# Mutating a minibinder against a Lachnospiraceae MarR regulator

The target was a MarR family transcriptional regulator from Lachnospiraceae.

Target sequence: MDAHQESEVQEFNRLYKELDELYHDIALKLGISDSALAVLYTVCVQGDGCLQRDVCREAYISKQTVNSSVRRLEKDGFIYLEESTGRDKHICLTAMGKAFVEEKIRPILDVENGAFLEMTAEERTMFILLSRKYVKNFQRRVKKMLEELT

Starting minibinder: SSEEDKEEAKRKLREAQSIISKAYTDLSPEQMKKLMDKAQKILGDVQDIVDDNDDDSMEEIRKFLEMATDILKELIAEQ

Structure prediction before any mutation:
């Protein structure tokens, strides 16, 4: 008895990889790393001056990767860091960073919105419903699997 | 009118779909029951509108109504 992946799961995974590759192509075209793109994208969405720890959370990227990307972006003149009281750092855009985000990053949001809005409102809402159902089912099964591993 | 009914059914259907979507987050049993009761009532309203407008213009709404209703029934049965 061999293990196999259901054909519909394979198709879903292929679709996800196709989307991921498009973002990678964008990063290559912009001359930045995938993680740097994720940082600037998150700053664009969250707002100038957002917390570095919120970037880790929103992009699902390790603190180490975020730290190295932030240092590179700072060195290249896109961002600077401001410390608030305590331990948190805020990622702030320089003038060059603001121009880059507006000219190169914000259009990515327009592409995402446009593609999503080409579906009907009913289709979009059902898509979100089914996606949440799948994520919940997967979370439940991962939890059970991890409990059995220990 | 028929067009007004279609837009009302669409609006209600989207509301019910959004409510059912929230049922797949971390909710207490009480929160879950409240959401499912609300969604069930709204889907019933959509069904009434669809039944009153037996023509092809409601076909897309019927399709999504059926899917949402089946999902809600599954959630209720799991409780």
């Amino acid at each position: 008895m061999d293990a196999h992946q259901e054909s519909e799961v394979q198709e879903f995974n292929r679709l996800y990889k196709e989307l991921d590759e498009l973002y990678h192509d964008i990063a290559l075209k912009l001359g930045i790393s995938d993680s740097a793109l994720a940082v600037l994208y998150t700053v664009c969405v969250q707002g100038d001056g957002c917390l570095q720890r919120d970037v880790c959370r929103e992009a699902y990227i390790s603190k180490q990767t975020v730290n190295s990307s932030v240092r590179r972006l700072e060195k290249d003149g896109f961002i600077y860091l401001e410390e608030s009281t305590g331990r948190d750092k805020h990622i702030c855009l320089t003038a060059m960073g603001k121009a880059f985000v507006e000219e190169k990053i914000r259009p990515i949001l327009d592409v995402e919105n446009g593609a999503f809005l080409e579906m009907t409102a009913e289709e979009r809402t059902m898509f979100i419903l089914l996606s949440r159902k799948y994520v919940k089912n997967f979370q439940r099964r991962v939890k059970k699997m991890l409990e059995e591993l220990t | 009118s028929s067009e007004e009914d279609k837009e009302e059914a669409k609006r209600k259907l989207r509301e019910a779909q959004s409510i059912i979507s929230k049922a797949y987050t971390d909710l207490s049993p009480e929160q879950m029951k409240k959401l499912m009761d609300k969604a069930q009532k709204i889907l019933g309203d959509v069904q009434d509108i669809v039944d009153d407008n037996d023509d092809d213009s409601m076909e897309e709404i019927r399709k999504f109504l059926e899917m949402a209703t089946d999902i809600l029934k599954e959630l209720i049965a799991e409780q």

All structures and binding effects described here came from computational prediction, not from measurements at the bench.

## Trial 1: Ile20Tyr and Tyr24Gln

Ile20Tyr and Tyr24Gln, in the binder's first helix, gave a predicted loss. Neither this variant nor the starting sequence could be placed reliably on the target, so contacts offered no explanation. The starting sequence remained the working design.

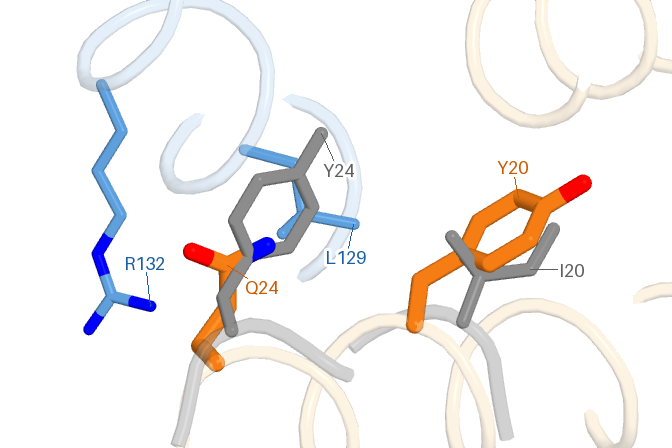
Ile20Tyr and Tyr24Gln near target Leu129 and Arg132, with the old binder overlaid on the new pose, old side chains in gray, new ones in orange and target residues in blue. Only one of the repeated predictions is pictured each time, with dashes for its possible hydrogen bonds; only those that persist from model to model count as bonds in the text.

## Trial 2: Leu13Asn

Leu13Asn, also in helix 1, was predicted to bind much more tightly and became the working design. The binder now settled into a credible pose, although Asn13 itself had no consistent contact with the target. Any benefit was presumably indirect.

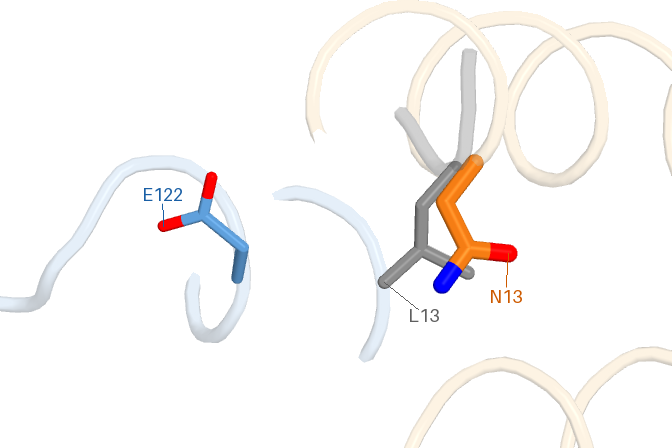
Leu13Asn with target Glu122.

## Trial 3: Arg14Asn and Ser21Glu

Combining Arg14Asn with Ser21Glu produced a large predicted loss. Binder Arg14 had lain against target Ala121, Glu122 and Thr125, forming a salt bridge with Glu122, while binder Ser21 had rested against target Leu129. The variant had no dependable pose. Losing the charge pair and crowding a leucine with a carboxylate were both plausible causes.

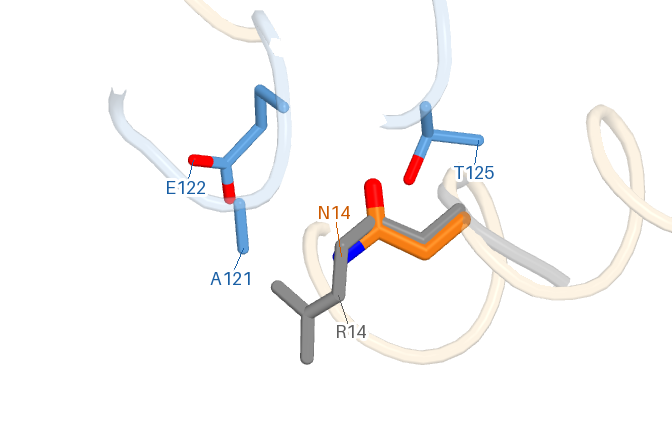
Arg14Asn with target Ala121, Glu122 and Thr125.

## Trial 4: Ile71Lys

Ile71Lys, in the binder's third helix, was predicted to be highly damaging. The isoleucine had made a hydrophobic contact with target Leu129, and with lysine the pose became uncertain. A charged group was probably too costly to bury there.

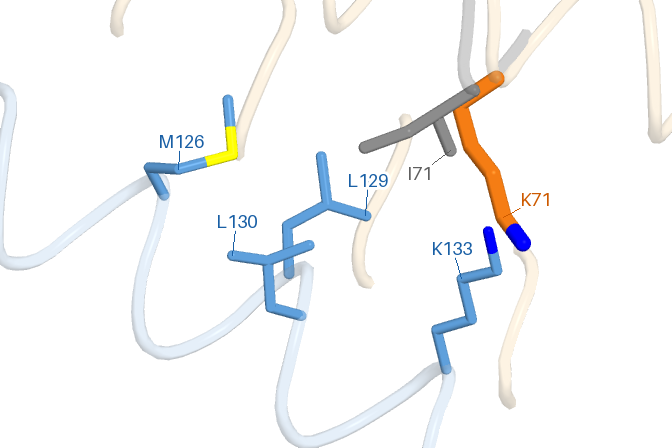
Ile71Lys overlaid on the earlier design's pose, with target Met126, Leu129, Leu130 and Lys133.

## Trial 5: Arg14Tyr

With Arg14Tyr alone, the binder was far less likely to bind, by the model. No reliable pose remained. Tyrosine offered bulk but no positive charge, which suggested that size could not replace arginine's pairing with target Glu122.

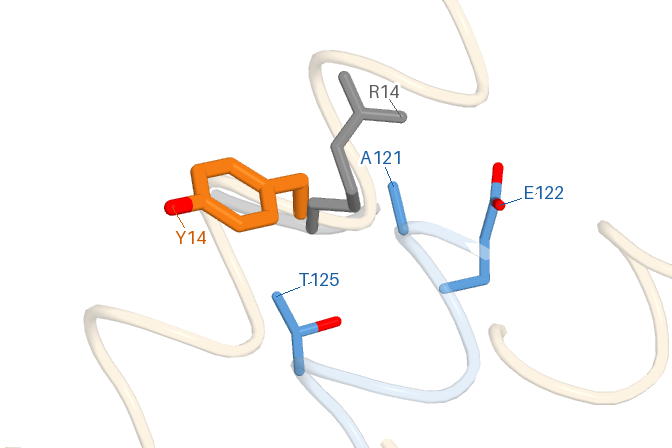
Arg14Tyr beside target Ala121, Glu122 and Thr125.

## Trial 6: Ser18Asp and Ser21Asn

Ser18Asp and Ser21Asn together were expected to reduce affinity sharply. Binder Ser18 had only grazed target Thr125, whereas Ser21 had sat against target Leu129. The variant could not be positioned with confidence, and this trial did not separate the two effects.

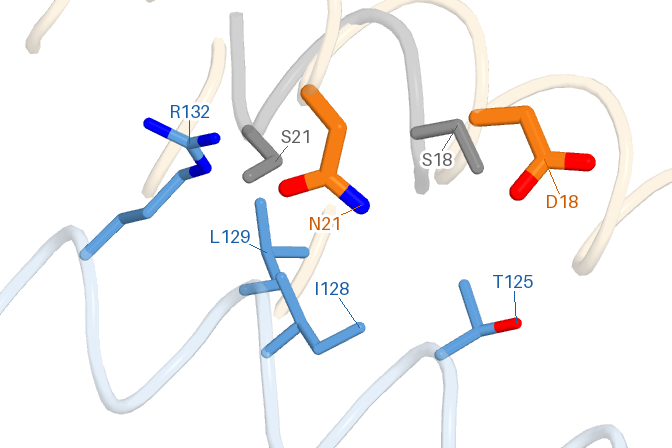
Ser18Asp and Ser21Asn with target Thr125, Ile128, Leu129 and Arg132.

## Trial 7: Asn13Leu and Gln17Met

The reversion Asn13Leu, paired with Gln17Met, brought a predicted gain, and both entered the working design. Binder Leu13 just brushed target Glu122. Met17 kept the glutamine's contacts with target Thr125, Met126 and Leu129 and also reached Glu122. Elsewhere, binder Arg14 lost touch with target Thr125, and binder Tyr24 with target Leu129.

A flexible, nonpolar methionine plausibly suited this greasy patch better than an amide, though it was not tested alone. Evidently the pose did not require Asn13 in this background.

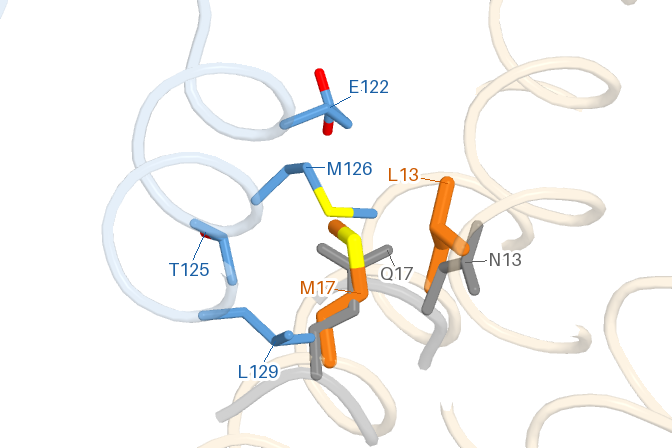
Asn13Leu and Gln17Met with target Glu122, Thr125, Met126 and Leu129.

## Trial 8: Arg14Thr and Met67Phe

Arg14Thr with Met67Phe was predicted to bind much more weakly. Binder Thr14 still met target Ala121 and Glu122, but the salt bridge was gone. On helix 3, Phe67 kept the methionine's contact with target Met126 and added Leu130. The missing charge fitted the earlier results at position 14, although the ring might also have contributed.

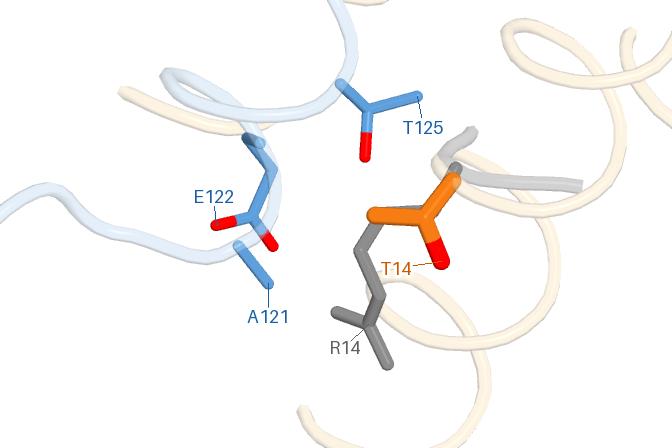
Arg14Thr with target Ala121, Glu122 and Thr125.

## Trial 9: Met17Trp

Met17Trp caused a large predicted loss. Methionine had nestled among target Glu122, Thr125, Met126 and Leu129, but tryptophan left the binder without a trustworthy pose. Its rigid indole was probably too bulky for that space.

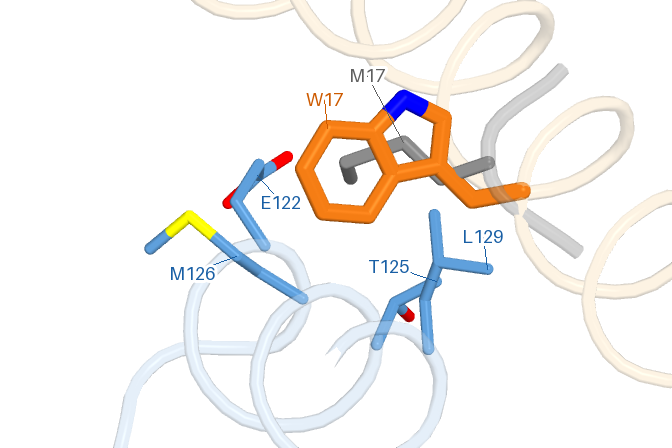
Met17Trp with target Glu122, Thr125, Met126 and Leu129.

## Trial 10: Ser21Asn

On its own, Ser21Asn was predicted to be very damaging. In the working design, binder Ser21 touched target Leu129 and hydrogen-bonded to Arg132. Asparagine lost that bond and only skimmed target Ile128, Leu129 and Arg132. Binder Tyr24 regained target Leu129, while binder Met17 left target Glu122. The site seemed to need a small, precisely placed hydroxyl.

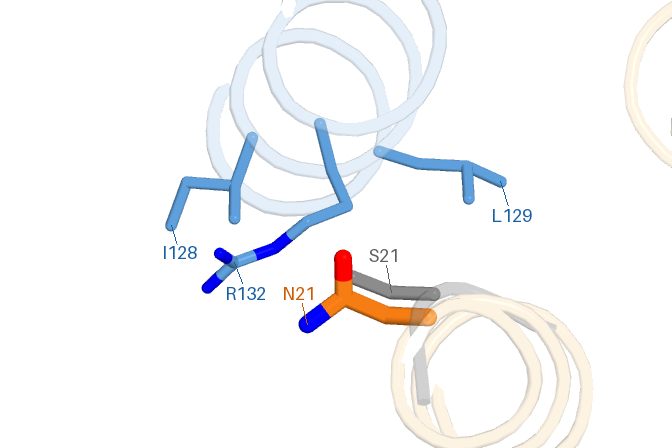
Ser21Asn with target Ile128, Leu129 and Arg132.

## Trial 11: Arg14Met

Arg14Met was expected to reduce affinity greatly. Methionine preserved the contact with target Ala121 but lost Glu122 entirely. Because it mimics arginine's long, flexible stem without the charged tip, this result pointed to the salt bridge as the important feature.

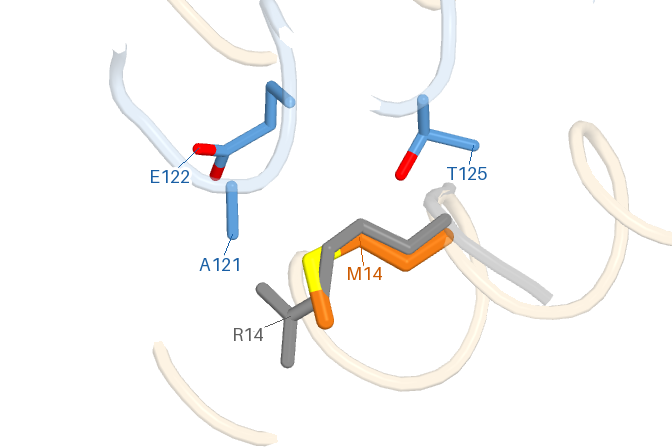
Arg14Met with target Ala121, Glu122 and Thr125.

## Trial 12: Met17Gly

Met17Gly made the binder much less likely to bind, by the model. The side chain that had covered target Met126 and Leu129 was gone, and the pose became unreliable. Glycine probably left a cavity and may also have loosened helix 1.

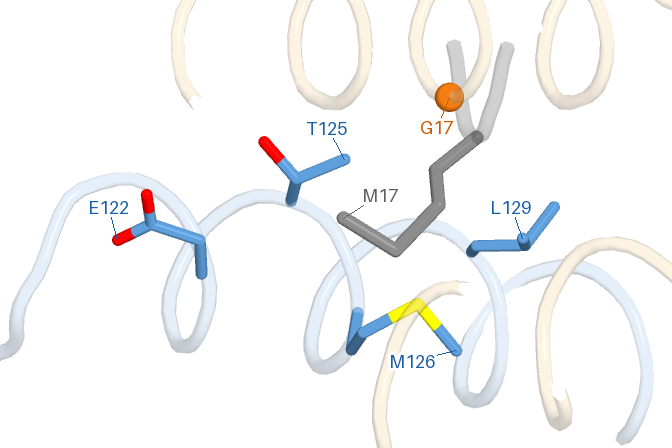
Met17Gly with target Glu122, Thr125, Met126 and Leu129.

## Trial 13: Ser21Val and Asp26Tyr

Ser21Val and Asp26Tyr were predicted to bind more weakly. Binder Val21 lay against target Ile128 and Leu129 but could not hydrogen-bond to Arg132. In the loop after helix 1, Tyr26 gave up the aspartate's salt bridge with target Lys136 and found no lasting partner. Binder Tyr24 picked up target Leu129, and binder Met17 lost target Glu122. The added nonpolar contact apparently failed to repay the lost polar interactions.

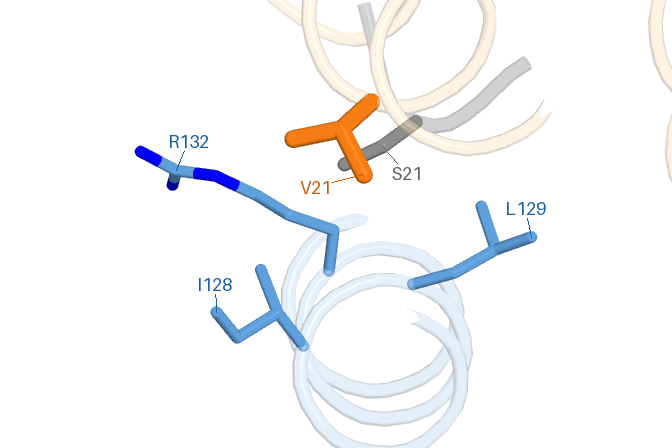
Ser21Val with target Ile128, Leu129 and Arg132.

## Trial 14: Ser18Arg and Ile76Lys

Ser18Arg with Ile76Lys was predicted to be advantageous, and both were carried into the working design. Binder Arg18 only grazed target Thr125, as serine had, and position 76 on helix 3 had no persistent target contact before or after. Binder Arg14 recovered target Thr125 and binder Tyr24 recovered target Leu129, while binder Met17 slipped off target Glu122. The mutated residues' own contacts did not explain the predicted gain, and neither could be credited individually.

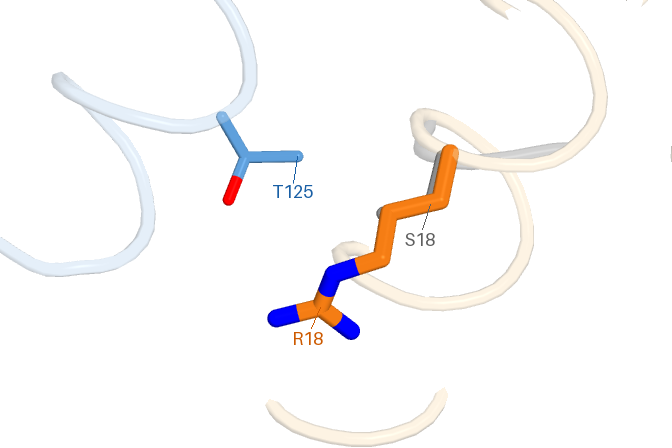
Ser18Arg with target Thr125.

## Trial 15: Arg14Glu and Glu60Tyr

A large predicted loss followed Arg14Glu and Glu60Tyr. Binder Glu14 put a negative charge against target Glu122, where the salt bridge had been. On helix 3, Tyr60 removed the glutamate's like-charge encounter with target Glu122 and Glu123, touched Thr120 and Glu122, and hydrogen-bonded to Thr120.

Binder Met17 regained target Glu122, but binder Tyr24 lost target Leu129 and binder Asp26 lost its bridge to target Lys136. The charge reversal probably outweighed anything the tyrosine offered.

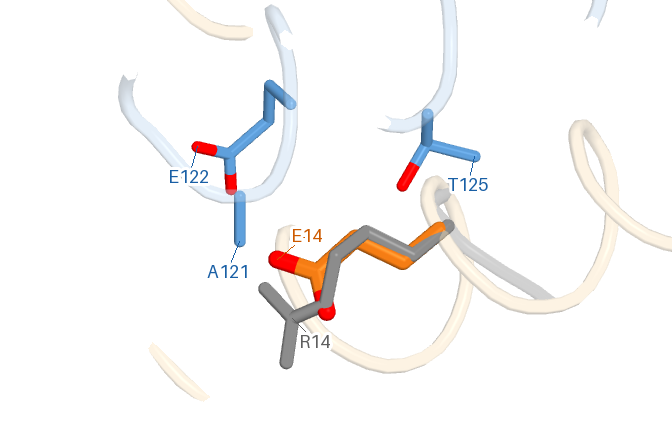
Arg14Glu with target Ala121, Glu122 and Thr125.

## Trial 16: Tyr24Gln

Tyr24Gln alone was expected to reduce affinity markedly. The binder's tyrosine had spanned target Leu129, Arg132, Lys133 and Lys136, while glutamine retained only Arg132 and Lys133. Binder Thr25 moved against target Arg132, but Arg14 lost target Thr125 and Asp26 lost its salt bridge to target Lys136. The broad ring likely covered the leucine and the basic residues' aliphatic stems better than an amide could.

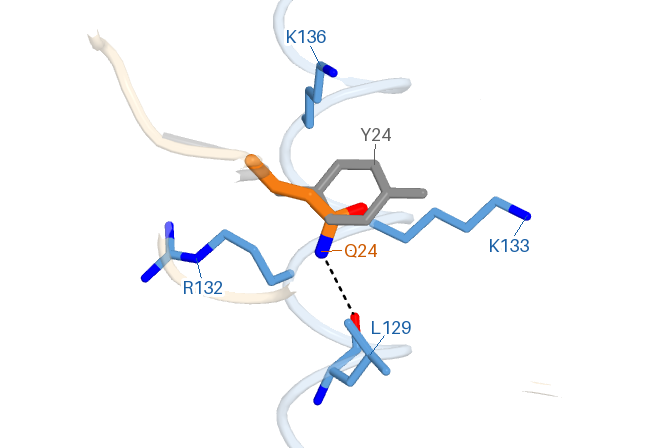
Tyr24Gln with target Leu129, Arg132, Lys133 and Lys136.

## Trial 17: Met17His and Thr25Trp

Met17His with Thr25Trp was predicted to bind far more weakly. Binder His17 stayed against target Thr125 and Met126, hydrogen-bonding to Thr125 and the Met126 backbone, but lost Leu129. In the binder's loop, Thr25 had lightly touched target Arg132 and Lys136, whereas Trp25 made no stable contact.

Binder Ser21 lost its hydrogen bond to target Arg132 and Asp26 its bridge to target Lys136, though Glu60 moved away from the like-charged target Glu122. The new hydrogen bonds apparently did not compensate, but either mutation could have been responsible.

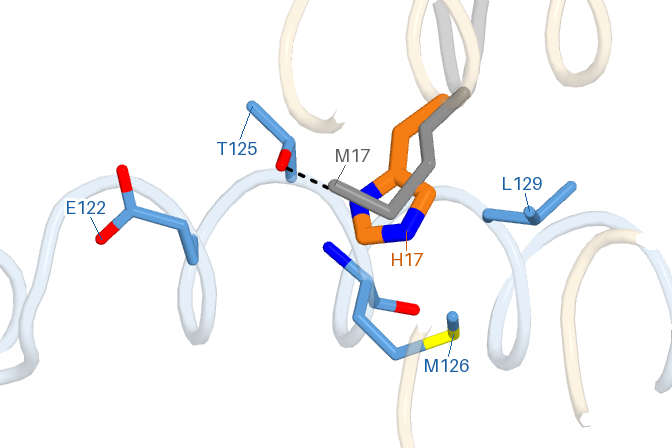
Met17His with target Glu122, Thr125, Met126 and Leu129.

## The final design

The best design came from trial 14 and differed from the start by Gln17Met, Ser18Arg and Ile76Lys. It had a confidently modelled interface and was predicted to bind much more tightly than the starting sequence.

Final sequence: SSEEDKEEAKRKLREAMRIISKAYTDLSPEQMKKLMDKAQKILGDVQDIVDDNDDDSMEEIRKFLEMATDILKELKAEQ

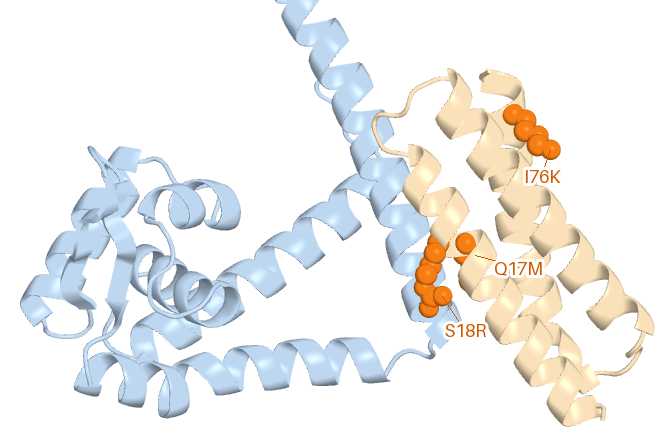
The final complex, with the target in pale blue, the binder in pale orange and side chains that differ from the start as orange spheres.

## What this target wants from a binder

The predictions favored a nonpolar center over target Met126 and Leu129, flanked by complementary charges. Binder position 17 did best with methionine, with tryptophan seemingly too large and glycine too small. Binder Ile20 and Ile71 covered target Leu129, and Phe64 and Met67 covered target Met126. Of those four, only Ile71 was mutated alone, and it argued against introducing charge.

At one end, the model favored binder Arg14 opposite target Glu122, and every variant replacing it brought a large predicted loss. Toward the other, it favored a small Ser21 hydrogen-bonding to target Arg132 and an aromatic Tyr24 across target Leu129 and the neighboring basic residues. Binder Asp26 and Glu74 formed salt bridges with target Lys136 and Lys133, respectively, though their separate value was untested. Binder Glu60 still faced acidic target residues, and replacing it alone remained untried.

By these predictions, the things to avoid were a neutral or acidic residue at binder position 14, a larger one at 21, loss of the ring at 24, and charge or ill-fitting bulk in the hydrophobic center.